# Side-chain swaps in a nanobody against a putative restriction endonuclease

The target is a putative restriction endonuclease domain-containing protein from Actinomycetes.

Target sequence: MTPSTAAHAQMTLTDFETLARRAPETVTLEFVNGKLGVKPLPDQRHGAIVMWLLRQCMQQRPELALYPEQGLKVESYRTGRARADGALAPYDHYAAQEGEWADPAGTLMVVEVTSFDPDADQRDRDEKRAAYAQADIPVYLLVDRDQDMLTVHSDPQDGMYRQTVSYAYGEAVTLPAPVRITLDTEKLKDYAN

Starting nanobody, numbered sequentially rather than by an antibody scheme: QVQLQESGGGLVQAGGSLRLSCAASGNTRGLKIMGWYRQAPGKEREFVAAIYTSGIAAYADSVKGRFTISRDNAKNTVYLQMNSLKPEDTAVYYCASLNRGYWGQGTQVTVSS

Computed backbone of the complex, before any changes:
């Protein structure tokens, strides 16, 4: 029996934050759609992809910063806490906020990089995407390592991203306003399996 | 609320080595990714290296193979071992918490030819 996946999800947000604060530093917890989740640990290629993206963003928009492993307050069923693999925001945007979980307002893009996991539940990915749309984060970038593809979601309305464009590794990827960055993704082929 | 203090900078001859340290103090919970940036006079800030709590590290191409980042989670300290230094490595090196957006004051590294 898993407490976070029970049909009635009894953990409160306060209980979650207490648990997350006490967890070992190597364990990353999320609370999305009323469910406690353990975020997979990044492997070397995952970290390389995030840092590659960080460099691309810094080169093109030096007034912005990509914040890896950024905790965000999300608007989902029963309010949630998501840990994005990256969050793009103005330089110093999160520095004034207390605690582990930031208000998503002012975040221009969130990034998720998949972990290879043959048991991955697609519903968990769908719920996290919906939570980011409900938080009105303008752009959601998925780096799908299983398919060697990037997917750009934009135009959040009514808890859904209304636009979705997918690219293979090696294609130039346009991140729309307010991000306005074009990714040269050839380097991602070096991190593919 | 978090203070990052760099040390270990200085003047070194090309081909030499330096080891930078960065100690974090204050409310250090959640420093999941720590790292180093650098900025040379008249240039944009440049990513150097980062390391996750798990020990997974990433490097800029310009330093890969010469620099090694490591961390001691119990001491909240991150290290940058810089070998085979070149004059082009001359910069102010900043310790950072990449995921929380904190920065140190920086330490000067100068590599003379």
């Amino acid at each position: 029996m898993t407490p976070s996946t029970a049909a009635h999800a009894q953990m409160t947000l306060t209980d979650f934050e207490t648990l997350a604060r006490r967890a070992p530093e190597t364990v990353t917890l999320e609370f999305v759609n009323g469910k406690l989740g353990v975020k997979p640990l990044p492997d070397q290629r995952h970290g390389a992809i995030v840092m590659w993206l960080l460099r691309q963003c810094m080169q093109q928009r030096p007034e912005l910063a990509l914040y890896p492993e950024q905790g965000l307050k999300v608007e989902s069923y029963r309010t949630g806490r998501a840990r994005a693999d990256g969050a793009l925001a103005p330089y110093d945007h999160y520095a004034a906020q207390e605690g582990e979980w930031a208000d998503p307002a002012g975040t221009l893009m969130v990034v998720e990089v998949t972990s290879f996991d043959p048991d991955a539940d697609q519903r968990d990915r769908d719920e996290k995407r919906a939570a980011y749309a409900q938080a009105d984060i303008p752009v959601y970038l998925l780096v799908d390592r299983d398919q060697d593809m990037l997917t750009v979601h934009s135009d959040p309305q009514d808890g859904m991203y209304r636009q979705t464009v997918s690219y293979a590794y090696g294609e130039a990827v346009t991140l729309p306003a307010p991000v306005r960055i074009t990714l040269d993704t050839e380097k991602l082929k070096d991190y593919a399996n | 609320q978090v203070q990052l203090q760099e040390s270990g900078g200085g003047l070194v001859q090309a081909g030499g080595s330096l080891r930078l340290s960065c100690a974090a103090s204050g409310n250090t919970r959640g420093l999941k990714i720590m790292g180093w940036y650098r900025q040379a006079p008249g240039k944009e800030r440049e990513f150097v290296a980062a390391i996750y709590t798990s020990g997974i590290a990433a490097y800029a191409d310009s330093v890969k193979g010469r620099f090694t980042i490591s961390r001691d989670n119990a001491k909240n300290t991150v290290y940058l071992q810089m070998n085979s230094l070149k004059p082009e490595d001359t910069a102010v090196y900043y310790c950072a918490s990449l995921n929380r957006g904190y920065w140190g004051q920086g330490t000067q590294v100068t590599v003379s030819s």

Every structure described here, and every gain, loss or tie in binding, is a computational estimate rather than a measurement.

## 1. Thr28→Ile

The binder's Thr28 sits in the CDR1 loop and has no lasting contact with the target. Thr28→Ile is predicted to leave the nanobody about as good a binder as before.

Isoleucine finds no steady partner either, so its extra hydrophobic surface probably has nothing to bury against. The starting design remains the baseline.

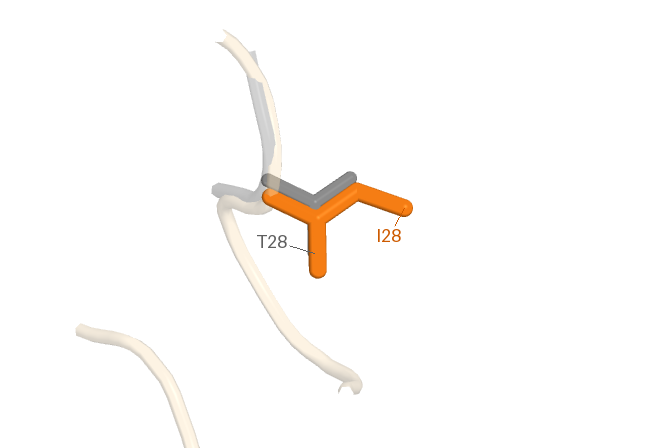
Thr28→Ile, with the old side chain in gray and the new one in orange; target residues, blue in close-ups, are too distant to be drawn here. In every panel, a dashed line is a polar contact in that particular model; the text follows the consensus of the predictions, so the two can differ.

## 2. Ala57→Thr

Ala57, in the binder's CDR2, only grazes the target's Gln44. When introduced into this binder, Ala57→Thr improves predicted binding.

Thr57 forms a hydrogen bond to Gln44 through its backbone. Elsewhere, the binder's Asn99 comes to rest on target Pro68, while its Lys32 stops packing against target Glu69. Since the new bond uses the main chain, the benefit may be indirect: threonine branches close to the backbone and favors extended conformations, which could hold this stretch in a useful position. This candidate becomes the baseline.

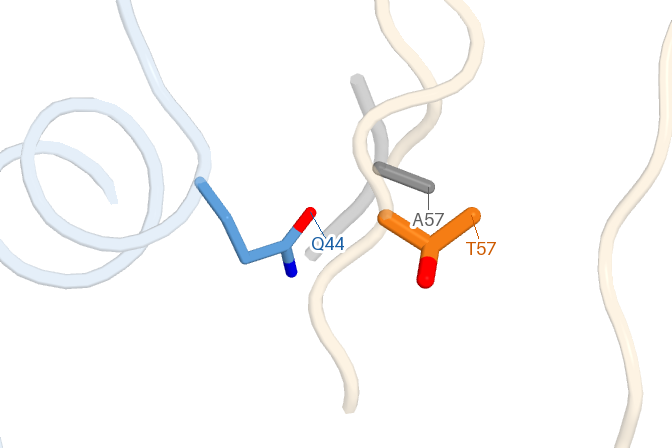
Ala57→Thr beside the target's Gln44.

## 3. Ile56→Tyr

Next door in CDR2, Ile56 lies against the target's Pro42, Asp43 and Gln44, where a loop runs into a helix. Against the baseline, the Ile56→Tyr variant loses heavily on predicted affinity.

The nanobody can no longer be placed reliably on the target, so there are no new contacts to read. One plausible reason is that a long, flat ring cannot fit where the compact isoleucine does. Ile56 stays.

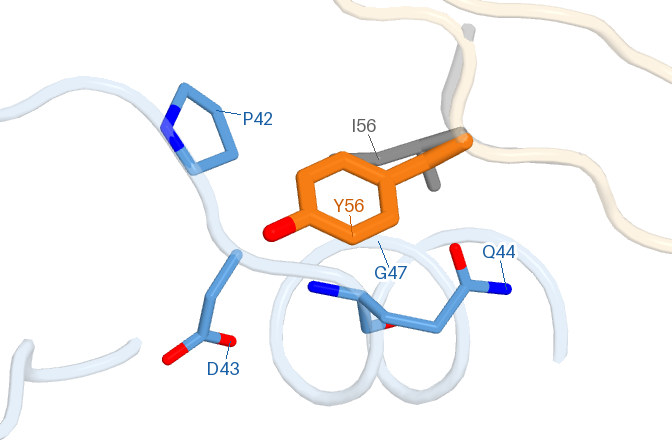
Ile56→Tyr laid onto the baseline pose, with target Pro42, Asp43, Gln44 and Gly47.

## 4. Asn99→Asp

The binder's Asn99, in CDR3, rests on the target's Pro68. Asn99→Asp leaves the nanobody a much weaker binder in the prediction.

No dependable bound arrangement emerges. The two side chains are almost the same shape, which points to chemistry: aspartate gives up a hydrogen bond donor and brings a negative charge near the target's Glu69. Repulsion is a reasonable guess, and the baseline keeps the neutral amide.

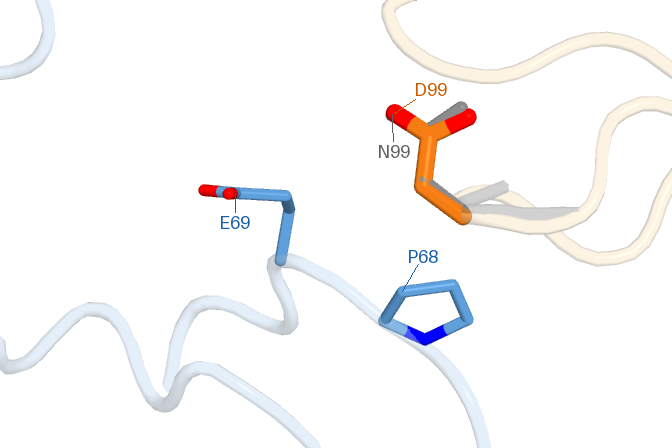
Asn99→Asp superimposed on the baseline pose, near target Pro68 and Glu69.

## 5. Gly101→Tyr

Further along CDR3, Gly101 brushes the target's Tyr67 and Asp92. Introducing Gly101→Tyr severely impairs modelled binding.

The variant has no trustworthy position on the target. Light contact does not necessarily mean spare room: glycine may be what lets the loop pass this close, and it also permits backbone angles that other residues resist. The swap is dropped.

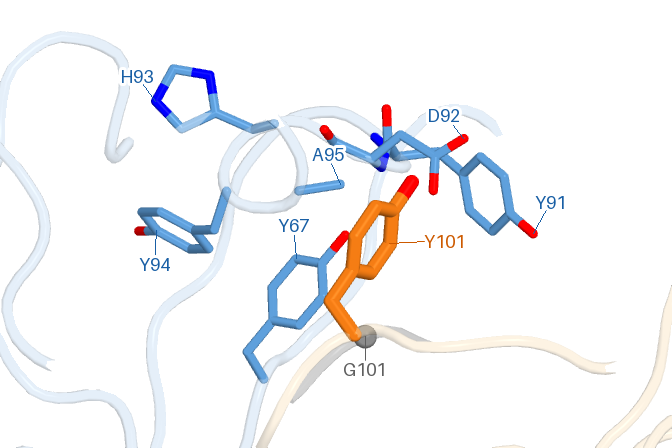
Gly101→Tyr laid onto the baseline pose, with target residues including Tyr67, Tyr91 and Asp92.

## 6. Ala50→Leu

Ala50, in the binder's CDR2, sits against Met51 on a target helix. Compared with the baseline, the Ala50→Leu candidate falls far behind on computed affinity.

Where it would bind is uncertain. Leucine is normally a good chemical partner for methionine, so size is the likelier problem. Several binder side chains already gather around Met51, and enlarging this one could prop the surfaces apart. Ala50 is retained.

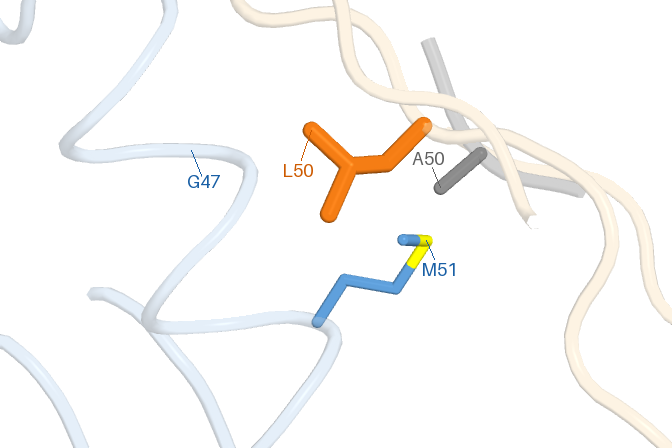
Ala50→Leu with the target's Gly47 and Met51.

## 7. Gly101→Gln

This candidate puts a flexible, polar side chain at the binder's Gly101, which lightly touches target Tyr67 and Asp92. Gly101→Gln is expected to leave the nanobody a far weaker binder.

The prediction yields no convincing complex. Glutamine is slimmer and more adaptable than tyrosine, so the trouble seems to go beyond aromatic bulk, perhaps to having a sizeable side chain here at all. The baseline is unchanged.

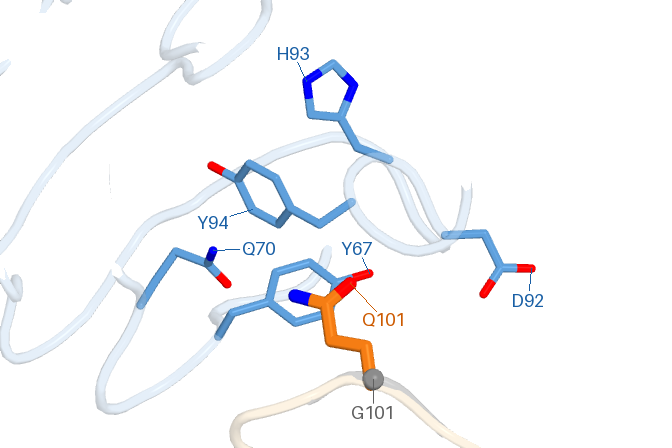
Gly101→Gln overlaid on the baseline pose, with target residues including Tyr67, Gln70 and Asp92.

## 8. Ile33→Tyr

The binder's Ile33, in CDR1, nestles against the target's Met51, Pro68 and Glu69. Placed in this binder, Ile33→Tyr impairs predicted binding.

Tyr33 keeps those partners and also reaches target Val50, but the nanobody shifts. Its Lys32 gains a salt bridge to target Glu69, and its Phe47 trades target Met51 for Met58. Meanwhile, the target's Glu25 loses both its salt bridge with binder Arg29 and its hydrogen bond with the backbone of binder Gly30. The larger ring seems to gain local contact at the expense of the grip further along CDR1, and it is not carried forward.

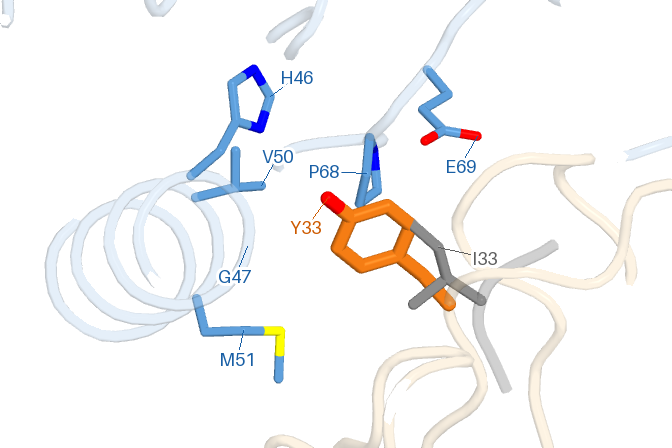
Ile33→Tyr among target residues including Val50, Met51, Pro68 and Glu69.

## 9. Gly101→Asp

Here a short acidic residue replaces the binder's Gly101, at the fringe of target Tyr67 and Asp92. Against the baseline, Gly101→Asp loses on modelled affinity by a wide margin.

No reliable interface is available to inspect. A negative charge near the target's Asp92 could be unwelcome, but neutral tyrosine and glutamine also fare badly, so the loss of glycine's small size or flexibility is the simpler inference. Gly101 remains.

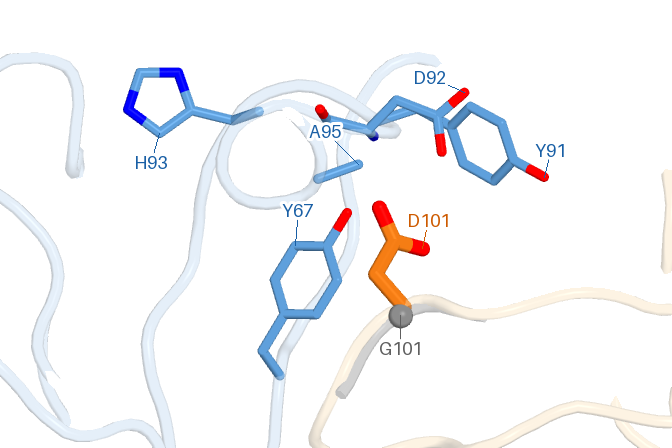
Gly101→Asp laid onto the baseline pose, with target residues including Tyr67, Asp92 and His93.

## 10. Ile56→Phe

In CDR2, the binder's Ile56 covers target Pro42, Asp43 and Gln44. Ile56→Phe leaves the nanobody a much poorer binder by the computed estimate.

As with tyrosine, its placement on the target is unresolved. Phenylalanine lacks tyrosine's hydroxyl, so the ring they share is the likely obstacle, and being hydrophobic does not appear to be enough here. The baseline keeps isoleucine.

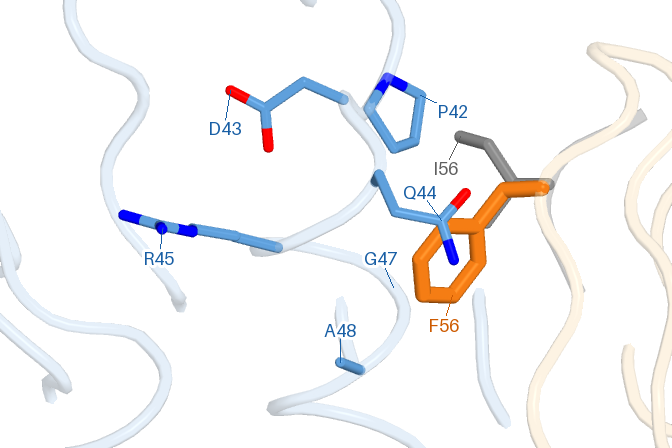
Ile56→Phe superimposed on the baseline pose, with target residues including Pro42, Asp43 and Gln44.

## 11. Tyr52→Phe

The binder's Tyr52, also in CDR2, lies across the target's Pro42, Gly47 and Met51. When introduced into the baseline, Tyr52→Phe sharply reduces predicted binding.

The nanobody is modelled in a different pose, with Phe52 against target Val27, Leu29 and Val38. Only a hydroxyl has been removed, which suggests that it matters for the original arrangement. The baseline shows no hydrogen bond from that group to the target, however, so the contacts do not explain the loss. Tyr52 stays.

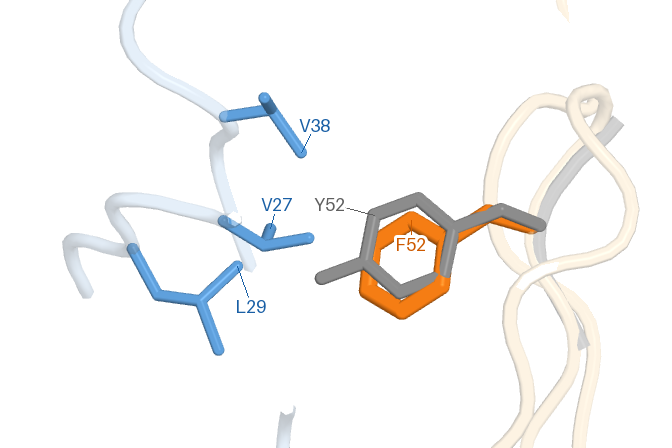
Tyr52→Phe, with the old binder laid onto the new pose beside target Val27, Leu29 and Val38.

## 12. Arg29→Ser

Arg29, in the binder's CDR1, hydrogen-bonds to the backbone of target Ala20, Arg21 and Ala23 and forms a salt bridge with target Glu25. Set against the baseline, the Arg29→Ser variant loses badly on expected affinity.

It settles into no credible binding mode. Arginine suits this spot because the end of a helix exposes backbone carbonyls, and its long, positively charged side chain can donate hydrogen bonds to them while pairing with the nearby glutamate. Short, neutral serine presumably cannot do either job. Arg29 is kept.

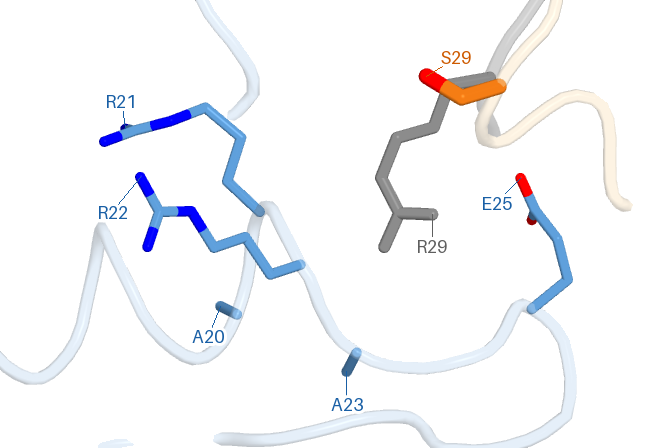
Arg29→Ser laid onto the baseline pose, with target Ala20, Arg21, Arg22, Ala23 and Glu25.

## 13. Gly101→Ile

This swap brings a branched hydrophobic side chain to the binder's Gly101, which skims target Tyr67 and Asp92. Gly101→Ile is predicted to leave the nanobody a far weaker binder.

The modelled complex is too uncertain to interpret. Aromatic, polar, acidic and aliphatic replacements all give large losses, which fits a need for glycine's tiny size or backbone freedom, though it cannot tell the two apart. The baseline stands.

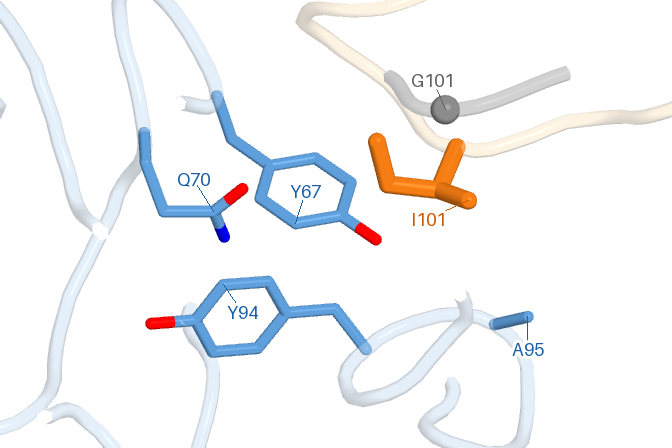
Gly101→Ile with the target's Tyr67, Gln70, Tyr94 and Ala95.

## 14. Tyr52→Leu

Here an aliphatic side chain replaces the binder's Tyr52, which meets target Pro42, Gly47 and Met51. In this binder, Tyr52→Leu greatly impairs computed binding.

No clear docking position is found. Leucine may lack the reach and flat face to span this patch, but phenylalanine keeps the ring and also does poorly. Together they suggest that the whole tyrosine matters, hydroxyl included, and it remains in the baseline.

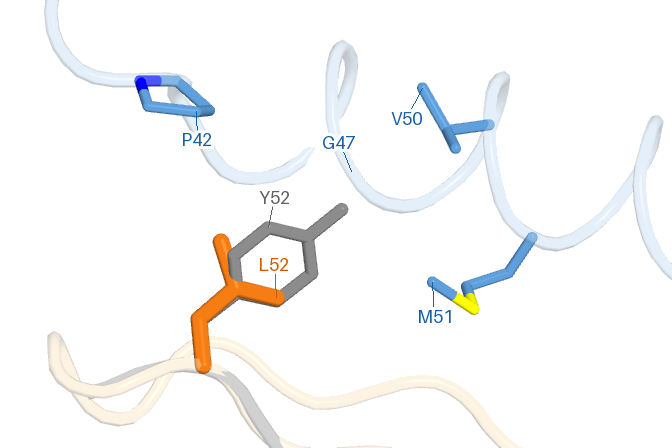
Tyr52→Leu overlaid on the baseline pose, with target Pro42, Gly47, Val50 and Met51.

## 15. Ile33→Val

This candidate trims one carbon from the binder's Ile33, which contacts target Met51, Pro68 and Glu69. Against the baseline, the Ile33→Val variant wins on predicted affinity.

Val33 holds on to Pro68 and Glu69 but lets go of Met51. The binder's Lys32 gives up a hydrogen bond to target Thr28 and now packs against target Glu69 and Arg83, while the binder's Arg45 gains a hydrogen bond to target Tyr91. With tyrosine worse than isoleucine and valine better, a smaller side chain here probably lets the surrounding interface seat more comfortably. The swap is carried forward.

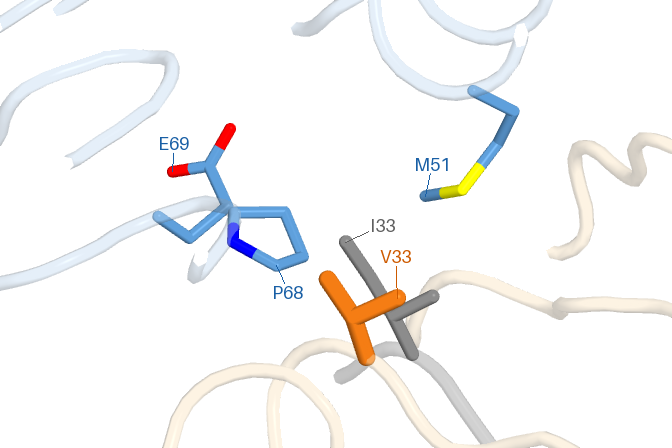
Ile33→Val with the target's Met51, Pro68 and Glu69.

## The resulting design

The best design carries Ile33→Val + Ala57→Thr. It is predicted to bind far better than the starting nanobody, and its interface is modelled with confidence.

Final sequence: QVQLQESGGGLVQAGGSLRLSCAASGNTRGLKVMGWYRQAPGKEREFVAAIYTSGITAYADSVKGRFTISRDNAKNTVYLQMNSLKPEDTAVYYCASLNRGYWGQGTQVTVSS

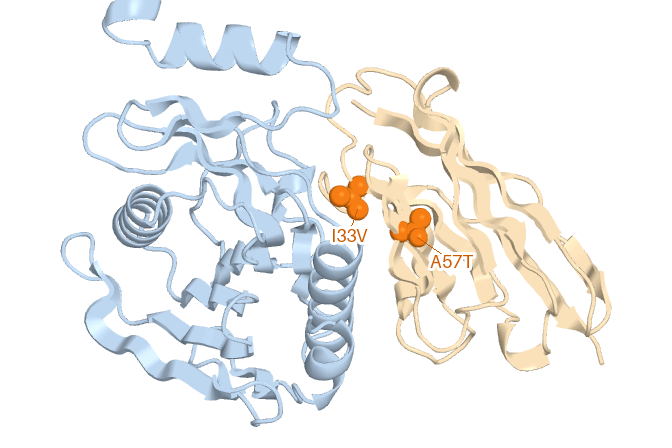
The whole final complex, with the target in pale blue, the binder in pale orange and the side chains of binder Val33 and Thr57 as orange spheres.

## What this target wants from a binder

The predictions favor a close hydrophobic fit around the target's Met51 and Pro68, supplied by the binder's Val33, Phe47, Ala50, Tyr52, Ala58 and Leu98. The nanobody's framework extends the interface, with Tyr37 and Arg45 on target Met58, and Arg45 and Trp103 hydrogen-bonded to target Tyr91, although no swap tests those positions.

In CDR1, they favor arginine at 29, to engage the target's helix end and Glu25, and a small branched side chain at 33. In CDR2, they favor alanine at 50, tyrosine at 52, isoleucine at 56 and threonine at 57, whose backbone bonds to target Gln44. In CDR3, they favor neutral asparagine at 99, beside target Glu69, and glycine at 101.

The changes to avoid, by these estimates, are aromatic rings at binder positions 33 and 56, added bulk at 50 and 101, a negative charge at 99, and paring back Arg29 or Tyr52. The predicted gains come from modest adjustments that leave those anchors in place.